Substitutions in a nanobody against a hemerythrin-like protein

The target is a bacterial hemerythrin-like domain-containing protein.

Target sequence: MPVRHPSLVKLSRDHHRALVLAARMRRSSADDARTLATQFLAFLDEADAVHFTEEERFVLPLLAQHLGSAHPLIARTACEHAELRARAKSWGERGCDRVTPEAVRATGELLHDHVRMEERELFPLIEAHATAEQLAALQTQLES

Starting nanobody, numbered sequentially along the chain: EVQLVESGGGLVQAGGSLRLSCVASGIDVRKVAMAWYRQPPGNERDWVATIVRRRTFYADSVKGRFTVSRDNAKNTLYLQMNSLEPEDTATYYCWDAYRSIWGQGTLVTVSS

Predicted structure:
Amino acid sequence: MPVRHPSLVKLSRDHHRALVLAARMRRSSADDARTLATQFLAFLDEADAVHFTEEERFVLPLLAQHLGSAHPLIARTACEHAELRARAKSWGERGCDRVTPEAVRATGELLHDHVRMEERELFPLIEAHATAEQLAALQTQLES
Amino acid sequence: EVQLVESGGGLVQAGGSLRLSCVASGIDVRKVAMAWYRQPPGNERDWVATIVRRRTFYADSVKGRFTVSRDNAKNTLYLQMNSLEPEDTATYYCWDAYRSIWGQGTLVTVSS
């Protein structure tokens, strides 16, 4: 079983926490929708500050250097980051009480599918195309 | 056991200020999302404000007048309420999103 390249391990650990929350969100009901929506707001606040920024500043440009900035996975990653940010902002501004369980489940699905795409498609593509020197530089950037 | 205890309510004149406290035990206020709600007499609980690690959010009716903060050393969440109006009269509750736990509430009465 191949292991994740050391340069990306930090990001994959962040993904574990995301998948735990996403699994709960995908099963939301009226009884827990407020709670899960508020937990998502907190999760996105941290992800926006660190994880999404690291991917957008360091990971995506590295892949774009090899495959072009219009590559479908680069575009999808940026688009899904923007959508997740927008939902968190909207939920925070309007109050999490007004978030329906349907919206929580749909957002959990988006988060789950986003993380799986990064782990199963985006990260392997970077590992295949980046040089050893580029991956070492990436590791330093993500660990600083 | 998670417990939230609100305090600092009382009678205050319109235009005045009051600071509410929510002392938490069994959770770390730095690591959870928390919110303030209020229940006016005879009405439903209304959302007031939410605090996450870096951001706060406020209901339109209190924006600019109320501020949420926390004191990590005392494991306490605060609600600073300025320019109080009679319509702010309510029992105020803090709420923890981690366990979905409510405090017992503290009454604020704003007189004209």
């Amino acid at each position: 079983m191949p292991v994740r390249h050391p340069s990306l391990v930090k990001l994959s650990r962040d993904h574990h926490r995301a998948l735990v929350l996403a699994a709960r969100m995908r099963r939301s009901s009226a009884d827990d929708a407020r709670t899960l929506a508020t937990q998502f707001l907190a999760f996105l606040d941290e992800a926006d500050a660190v994880h999404f920024t690291e991917e957008e500043r360091f990971v995506l440009p590295l892949l774009a250097q090899h495959l072009g900035s219009a590559h479908p996975l680069i575009a999808r990653t940026a688009c899904e980051h923007a959508e997740l940010r927008a939902r968190a902002k909207s939920w925070g501004e309007r109050g999490c009480d007004r978030v329906t369980p349907e919206a929580v489940r749909a957002t959990g699905e988006l988060l789950h599918d986003h993380v799986r795409m990064e782990e199963r498609e985006l990260f392997p593509l970077i590992e295949a195309h980046a040089t050893a020197e580029q991956l070492a530089a990436l590791q330093t950037q993500l660990e600083s | 056991e998670v417990q939230l205890v609100e305090s600092g309510g009382g009678l205050v004149q319109a235009g005045g200020s009051l600071r509410l406290s929510c002392v938490a035990s069994g959770i770390d206020v730095r690591k959870v999302a928390m919110a303030w709600y209020r229940q006016p007499p005879g009405n439903e609980r209304d959302w007031v404000a939410t605090i996450v690690r870096r951001r706060t959010f406020y209901a339109d009716s209190v924006k600019g007048r109320f501020t949420v903060s926390r004191d990590n050393a005392k494991n306490t969440l605060y609600l600073q309420m300025n320019s109080l109006e009679p319509e702010d009269t309510a029992t105020y509750y803090c709420w923890d999103a981690y366990r979905s736990i409510w405090g017992q509430g503290t009454l604020v009465t704003v007189s004209s």

Every structure and outcome described here is predicted by a model, and none is measured by experiment.

Trial 1 changes Arg54 to Gly in the binder's CDR2, and the variant ranks far lower than the starting design, which stays the reference (the best design so far). The arginine forms salt bridges with target Asp45 and Asp48, hydrogen-bonds to Asp45 and lies against Ala49. Glycine holds no steady contact, the pose shifts, and binder Tyr37 loses its hold on target Asp97. A long, positive side chain probably helps anchor the loop on this acidic helix.

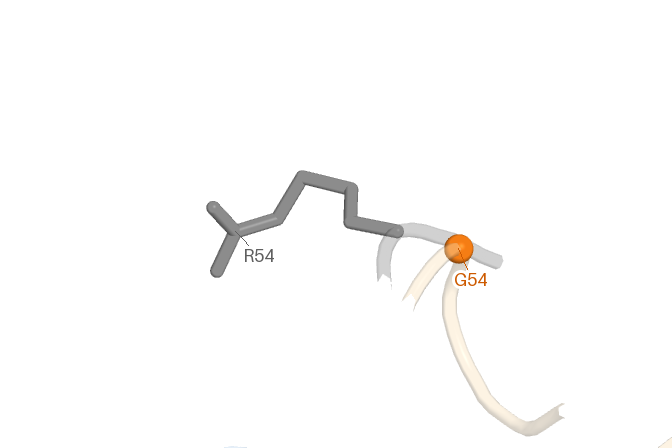
Arg54 to Gly, with the old binder laid onto the new pose, the old side chain gray and the new residue orange; target residues, blue in close-ups, are too distant to appear here. Each close-up shows one of several predicted models, with close polar atoms joined by dashes; the description keeps to bonds found in a majority of the models.

Trial 2 substitutes Ser100 to Leu in CDR3. The modelled interface deteriorates sharply. Serine hydrogen-bonds to target Thr35, whereas leucine has no hydroxyl and only grazes target Leu73. The pose moves, and binder Tyr37 again parts from target Asp97. The site appears to suit a small polar residue.

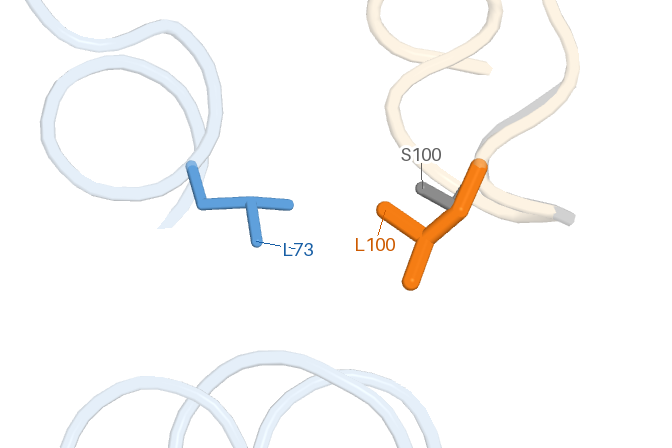
Ser100 to Leu near target Leu73, with the old binder laid onto the new pose.

In trial 3, Val52 to Thr in CDR2 ranks higher and becomes the reference. Valine rests against target Leu41, Ala42 and Asp45. Threonine has nearly the same shape and keeps those contacts, while adding a hydrogen bond to Asp45. Nearby, binder Arg53 gains a backbone hydrogen bond to target Asp45, and binder Arg54 loses its bond to the backbone of Asp45 but gains a salt bridge with target Glu46. The likely benefit is a polar partner for the aspartate at no cost in packing.

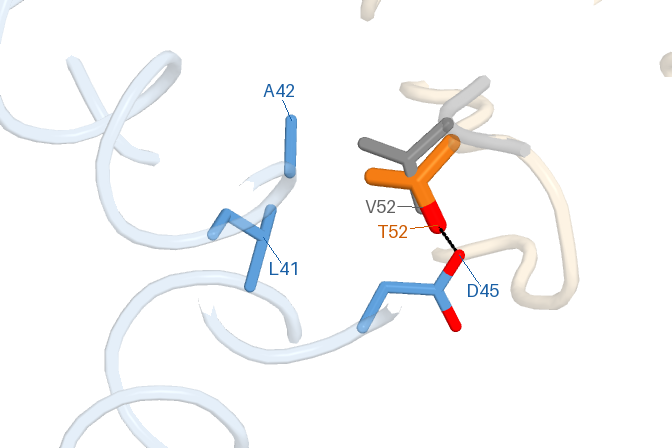
Val52 to Thr beside target Leu41, Ala42 and Asp45.

Trial 4 pairs Arg30 to Glu in CDR1 with Tyr98 to Leu in CDR3. The modelled interface improves, and both substitutions join Thr52 in the reference. Binder position 30 has no steady target contact before or after, and both residues at 98 merely brush target Gln39. The contacts do not explain the gain, and neither substitution can be credited alone.

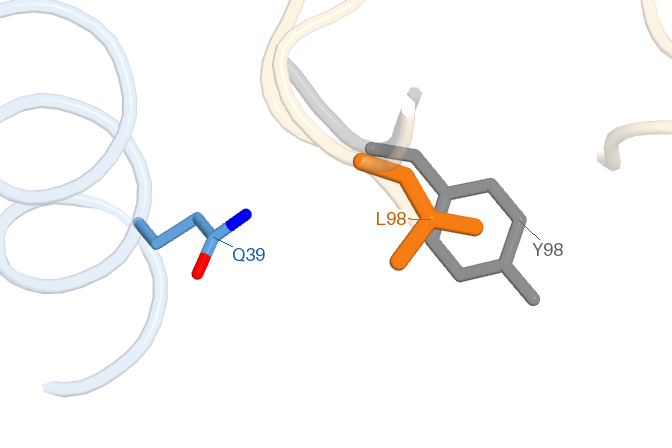
Tyr98 to Leu near target Gln39.

Trial 5 combines Glu30 to Ser with Thr52 to Ser, and the binder ranks far lower. The model cannot place it on the target with confidence, so there are no new contacts to read. In the reference, Glu30 makes no steady contact, while Thr52 fits against target Leu41, Ala42 and Asp45. Serine keeps the hydroxyl but lacks the branch that threonine and valine share. Lost packing at 52 is thus plausible, though the substitution at 30 may contribute.

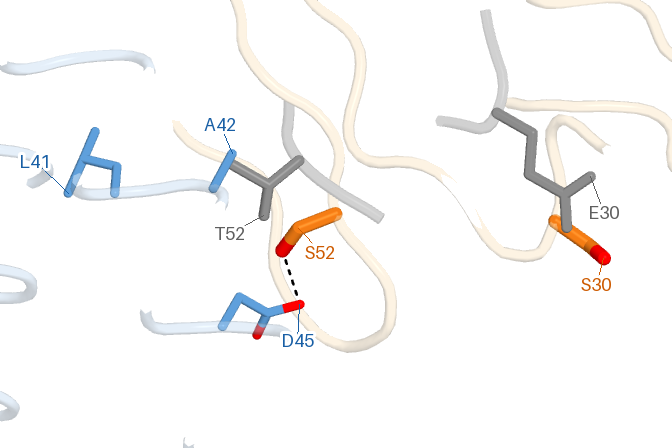
Thr52 to Ser and Glu30 to Ser, with target Leu41, Ala42 and Asp45.

With Val29 to Ile in CDR1, trial 6 ranks about level with the reference and is not carried forward. Neither side chain engages the target steadily. The backbone of binder Leu98 gains a hydrogen bond to target Gln39, which shows that a new bond in a model need not raise the rank.

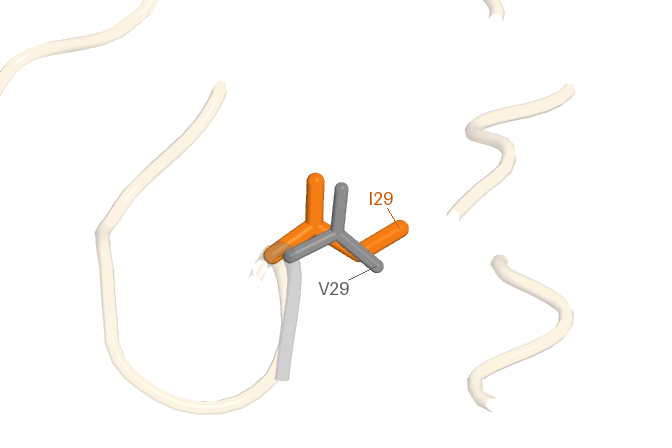
Val29 to Ile, with no target residue near enough to draw.

Trial 7 changes Arg53 to Tyr in CDR2, along with Ala97 to Asp and Ser100 to Tyr in CDR3. The modelled interface deteriorates severely, leaving no reliable pose. In the reference, Arg53 pairs with target Glu46, Ala97 sits against target Thr38 with its backbone bonded to Gln39, and Ser100 bonds to target Thr35. The variant removes a positive charge, puts a carboxylate at a packed position and replaces a small side chain with a large ring. Any of these could be responsible.

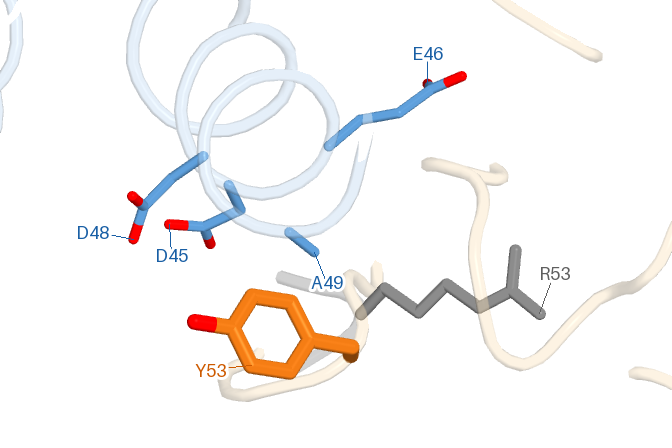
Arg53 to Tyr with target Asp45, Glu46, Asp48 and Ala49.

In trial 8 the binder receives Thr52 to Phe, Phe57 to Tyr and Leu98 to Arg. It ranks much lower, and its placement is uncertain. Phenylalanine at 52 cannot make threonine's hydrogen bond to target Asp45 and may be too large for the space beside Leu41 and Ala42. That remains an inference, because the trial also alters the CDR2 ring lying on target Leu41, Gly92 and Glu93, and the leucine at the edge of target Gln39.

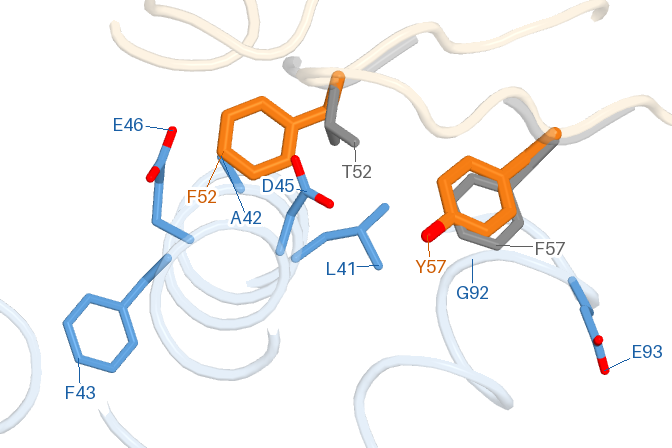
Thr52 to Phe and Phe57 to Tyr, laid onto the earlier pose, with target residues including Leu41, Ala42, Asp45, Gly92 and Glu93.

Trial 9 brings together Val29 to Ile, Arg53 to Lys and Arg99 to His, one in each CDR. This design ranks higher, and all three enter the reference. Lys53 keeps the backbone hydrogen bond to target Asp45 but loses the salt bridge with Glu46, so that pairing seems dispensable. Binder positions 29 and 99 have no steady contact in either design. The backbone of binder Leu98 gains a bond to target Gln39, but Ile29 alone produces that in trial 6 without benefit. The contacts leave the improvement unexplained.

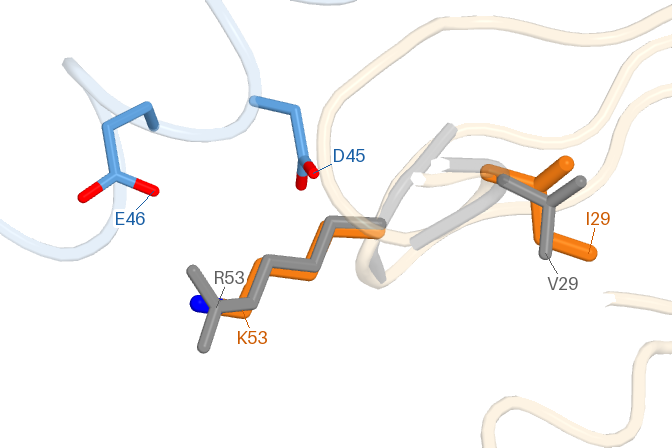
Arg53 to Lys and Val29 to Ile, with target Asp45 and Glu46.

Trial 10 substitutes Arg54 to Leu in CDR2, and the modelled interface deteriorates greatly. Leucine retains the backbone hydrogen bond to target Asp45 and still leans on that residue. Gone are the salt bridges with target Asp45 and Glu46 and the contact with Ala49, and binder Thr52 also comes away from target Ala42. Together with the glycine result, this suggests that arginine's charge and reach matter, and that hydrophobic bulk cannot stand in for them.

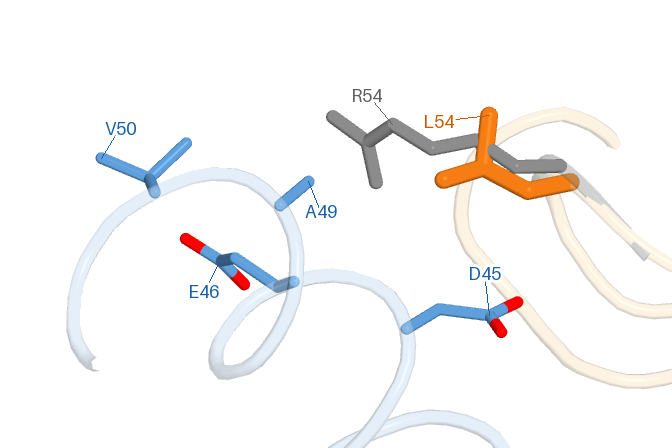
Arg54 to Leu with target Asp45, Glu46, Ala49 and Val50.

Phe57 to Ser, in CDR2, is the substitution in trial 11. The variant ranks far lower, with no dependable pose. The phenyl ring covers target Leu41, Gly92 and Glu93, spanning two helical segments. Serine is small and polar, and probably leaves this surface uncovered. As the only substitution, it ties the loss directly to position 57.

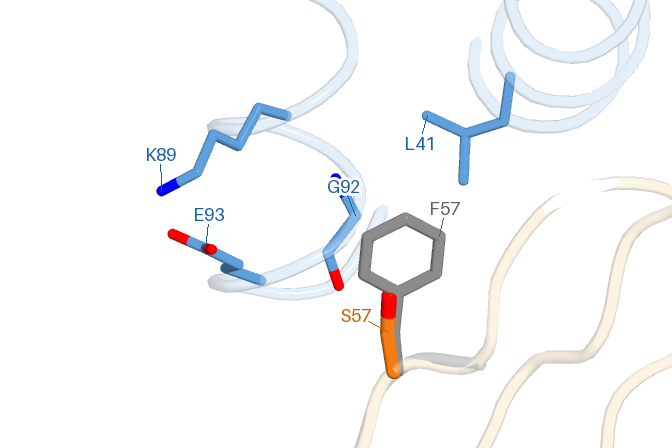
Phe57 to Ser, laid onto the earlier pose, with target Leu41, Lys89, Gly92 and Glu93.

Trial 12 changes binder Ala33 to Leu, Thr52 to Val and Ala97 to Val. The modelled interface deteriorates so far that no pose can be trusted. In the reference, Ala33 of CDR1 just reaches target Thr38 and Ala42, and Ala97 rests on Thr38, so larger side chains may crowd the helix. Valine at 52 gives up the hydrogen bond to target Asp45, but the starting design docks with it, making the enlarged alanine positions the likelier cause.

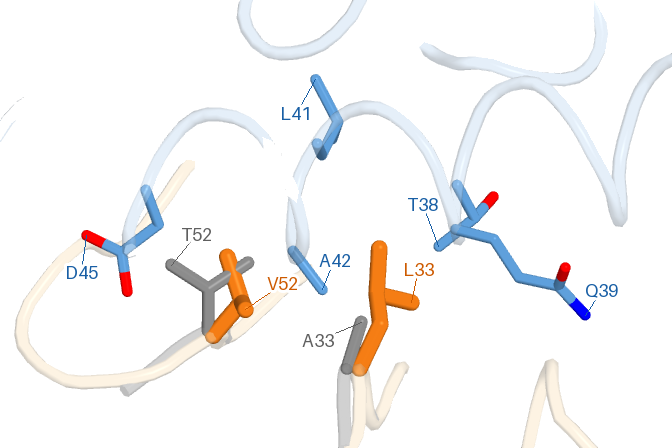
Thr52 to Val and Ala33 to Leu, laid onto the earlier pose, with target Thr38, Gln39, Leu41, Ala42 and Asp45.

For trial 13, Arg55 to His in CDR2 accompanies Ala97 to His in CDR3. The result ranks much lower and has no well-defined placement. Binder Arg55 forms salt bridges with target Asp45 and Asp48, which a shorter, mostly neutral histidine is unlikely to maintain. At 97, a ring must fit where a methyl group meets target Thr38. Lost charge and crowding are both plausible, and the trial cannot separate them.

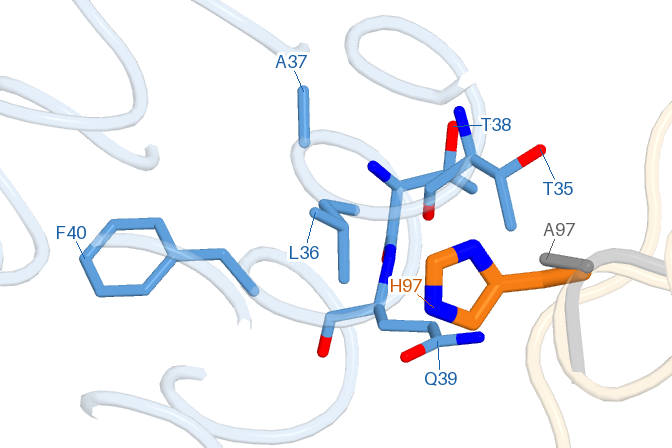
Ala97 to His, laid onto the earlier pose, with target residues Thr35 through Phe40.

Trial 14 gives the binder Arg54 to Gly, Phe57 to Pro and Leu98 to Lys. It ranks far below the reference, without a credible pose. Glycine at 54, already damaging alone in trial 1, removes the charge that pairs with target Asp45 and Glu46. Proline takes the aromatic ring off target Leu41, Gly92 and Glu93 and may distort the binder's backbone. Leu98 bonds to target Gln39 through its backbone, which lysine could also do, so its role here is unclear.

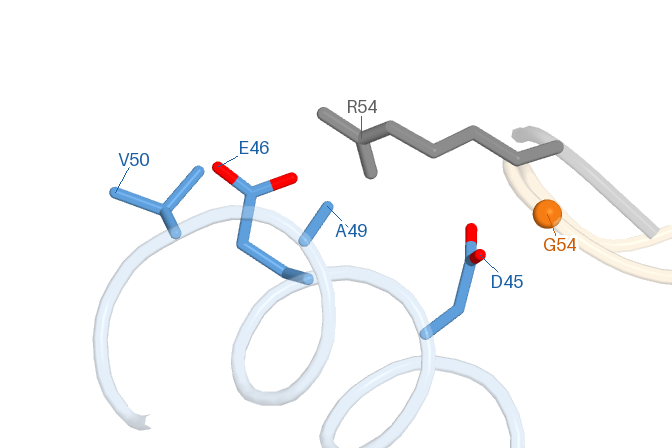
Arg54 to Gly, laid onto the earlier pose, with target Asp45, Glu46, Ala49 and Val50.

Trial 15 combines Ala33 to Arg in CDR1 with Arg54 to Lys and Arg55 to Thr in CDR2. The modelled interface deteriorates steeply, and the binder's position is unresolved. The two reference arginines together engage target Asp45, Glu46 and Asp48. Lysine keeps the charge but lacks arginine's broad hydrogen-bonding tip, and threonine is short and neutral. Arginine at 33 may also be too bulky beside target Thr38 and Ala42. Whether lysine alone would serve at 54 remains open.

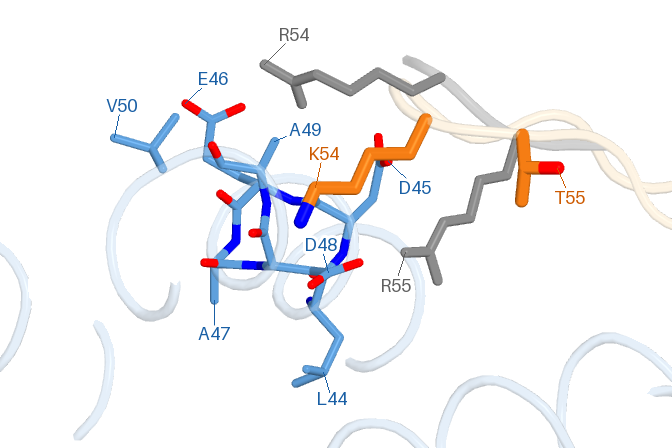
Arg54 to Lys and Arg55 to Thr, laid onto the earlier pose, with target residues Leu44 through Val50.

Trial 16 changes only Phe57 to Tyr in CDR2. The rank is essentially unchanged, and the reference keeps phenylalanine. Tyrosine covers the same target residues, Leu41, Gly92 and Glu93, although binder Arg55 loses its salt bridge with target Asp45. Set beside the serine result, this suggests that the ring is what counts. It also makes Tyr57 an unlikely sole cause of the drop in trial 8.

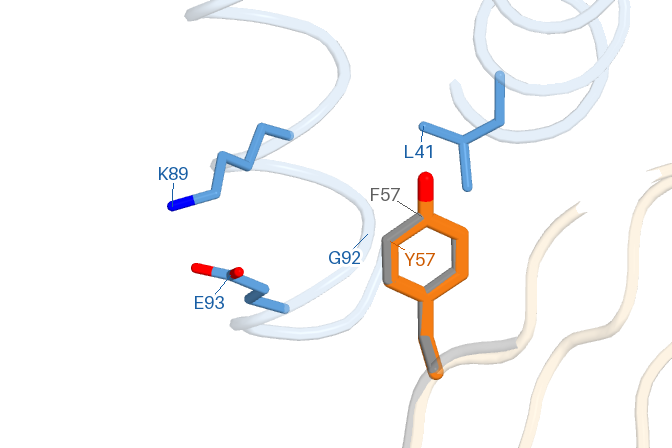
Phe57 to Tyr with target Leu41, Lys89, Gly92 and Glu93.

The best design overall is the reference from trial 9, carrying Val29 to Ile, Arg30 to Glu, Val52 to Thr, Arg53 to Lys, Tyr98 to Leu and Arg99 to His. It ranks far higher than the starting nanobody, and its interface is predicted with confidence.

Final sequence: EVQLVESGGGLVQAGGSLRLSCVASGIDIEKVAMAWYRQPPGNERDWVATITKRRTFYADSVKGRFTVSRDNAKNTLYLQMNSLEPEDTATYYCWDALHSIWGQGTLVTVSS

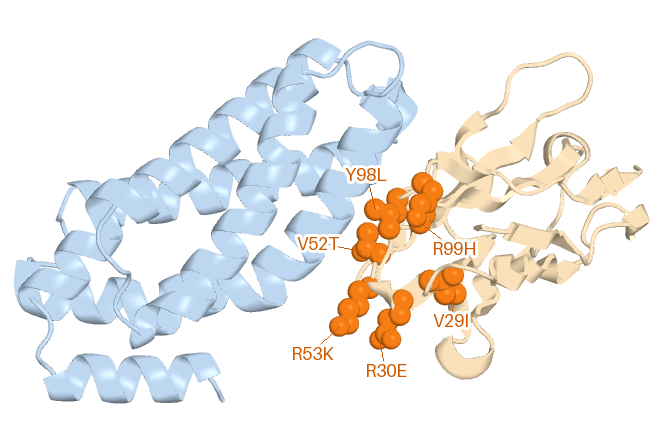
The whole final complex, with the target pale blue, the binder pale orange and the side chains that differ from the start as orange spheres.

Against this target, the predictions favor a CDR2 that meets the acidic patch of Asp45, Glu46 and Asp48 with arginines at binder positions 54 and 55, the evidence being firmest for 54. They favor threonine at 52, branched for packing and able to bond to target Asp45, and an aromatic ring at 57 over target Leu41, Gly92 and Glu93. Position 53 accepts lysine or arginine. Binder Trp95, Ala97 and Leu98 line the target helix from Arg34 to Gln39, while framework Tyr37, Trp47 and Trp102, never varied here, meet target Arg34, Gly95 and Asp97.

The predictions argue against replacing the binder's Arg54 with a neutral residue, removing the ring at 57 or putting a bulky residue in place of Ser100. Enlarging Ala33 or Ala97, or changing the size of Thr52, also looks unfavorable, though that evidence comes only from combined substitutions.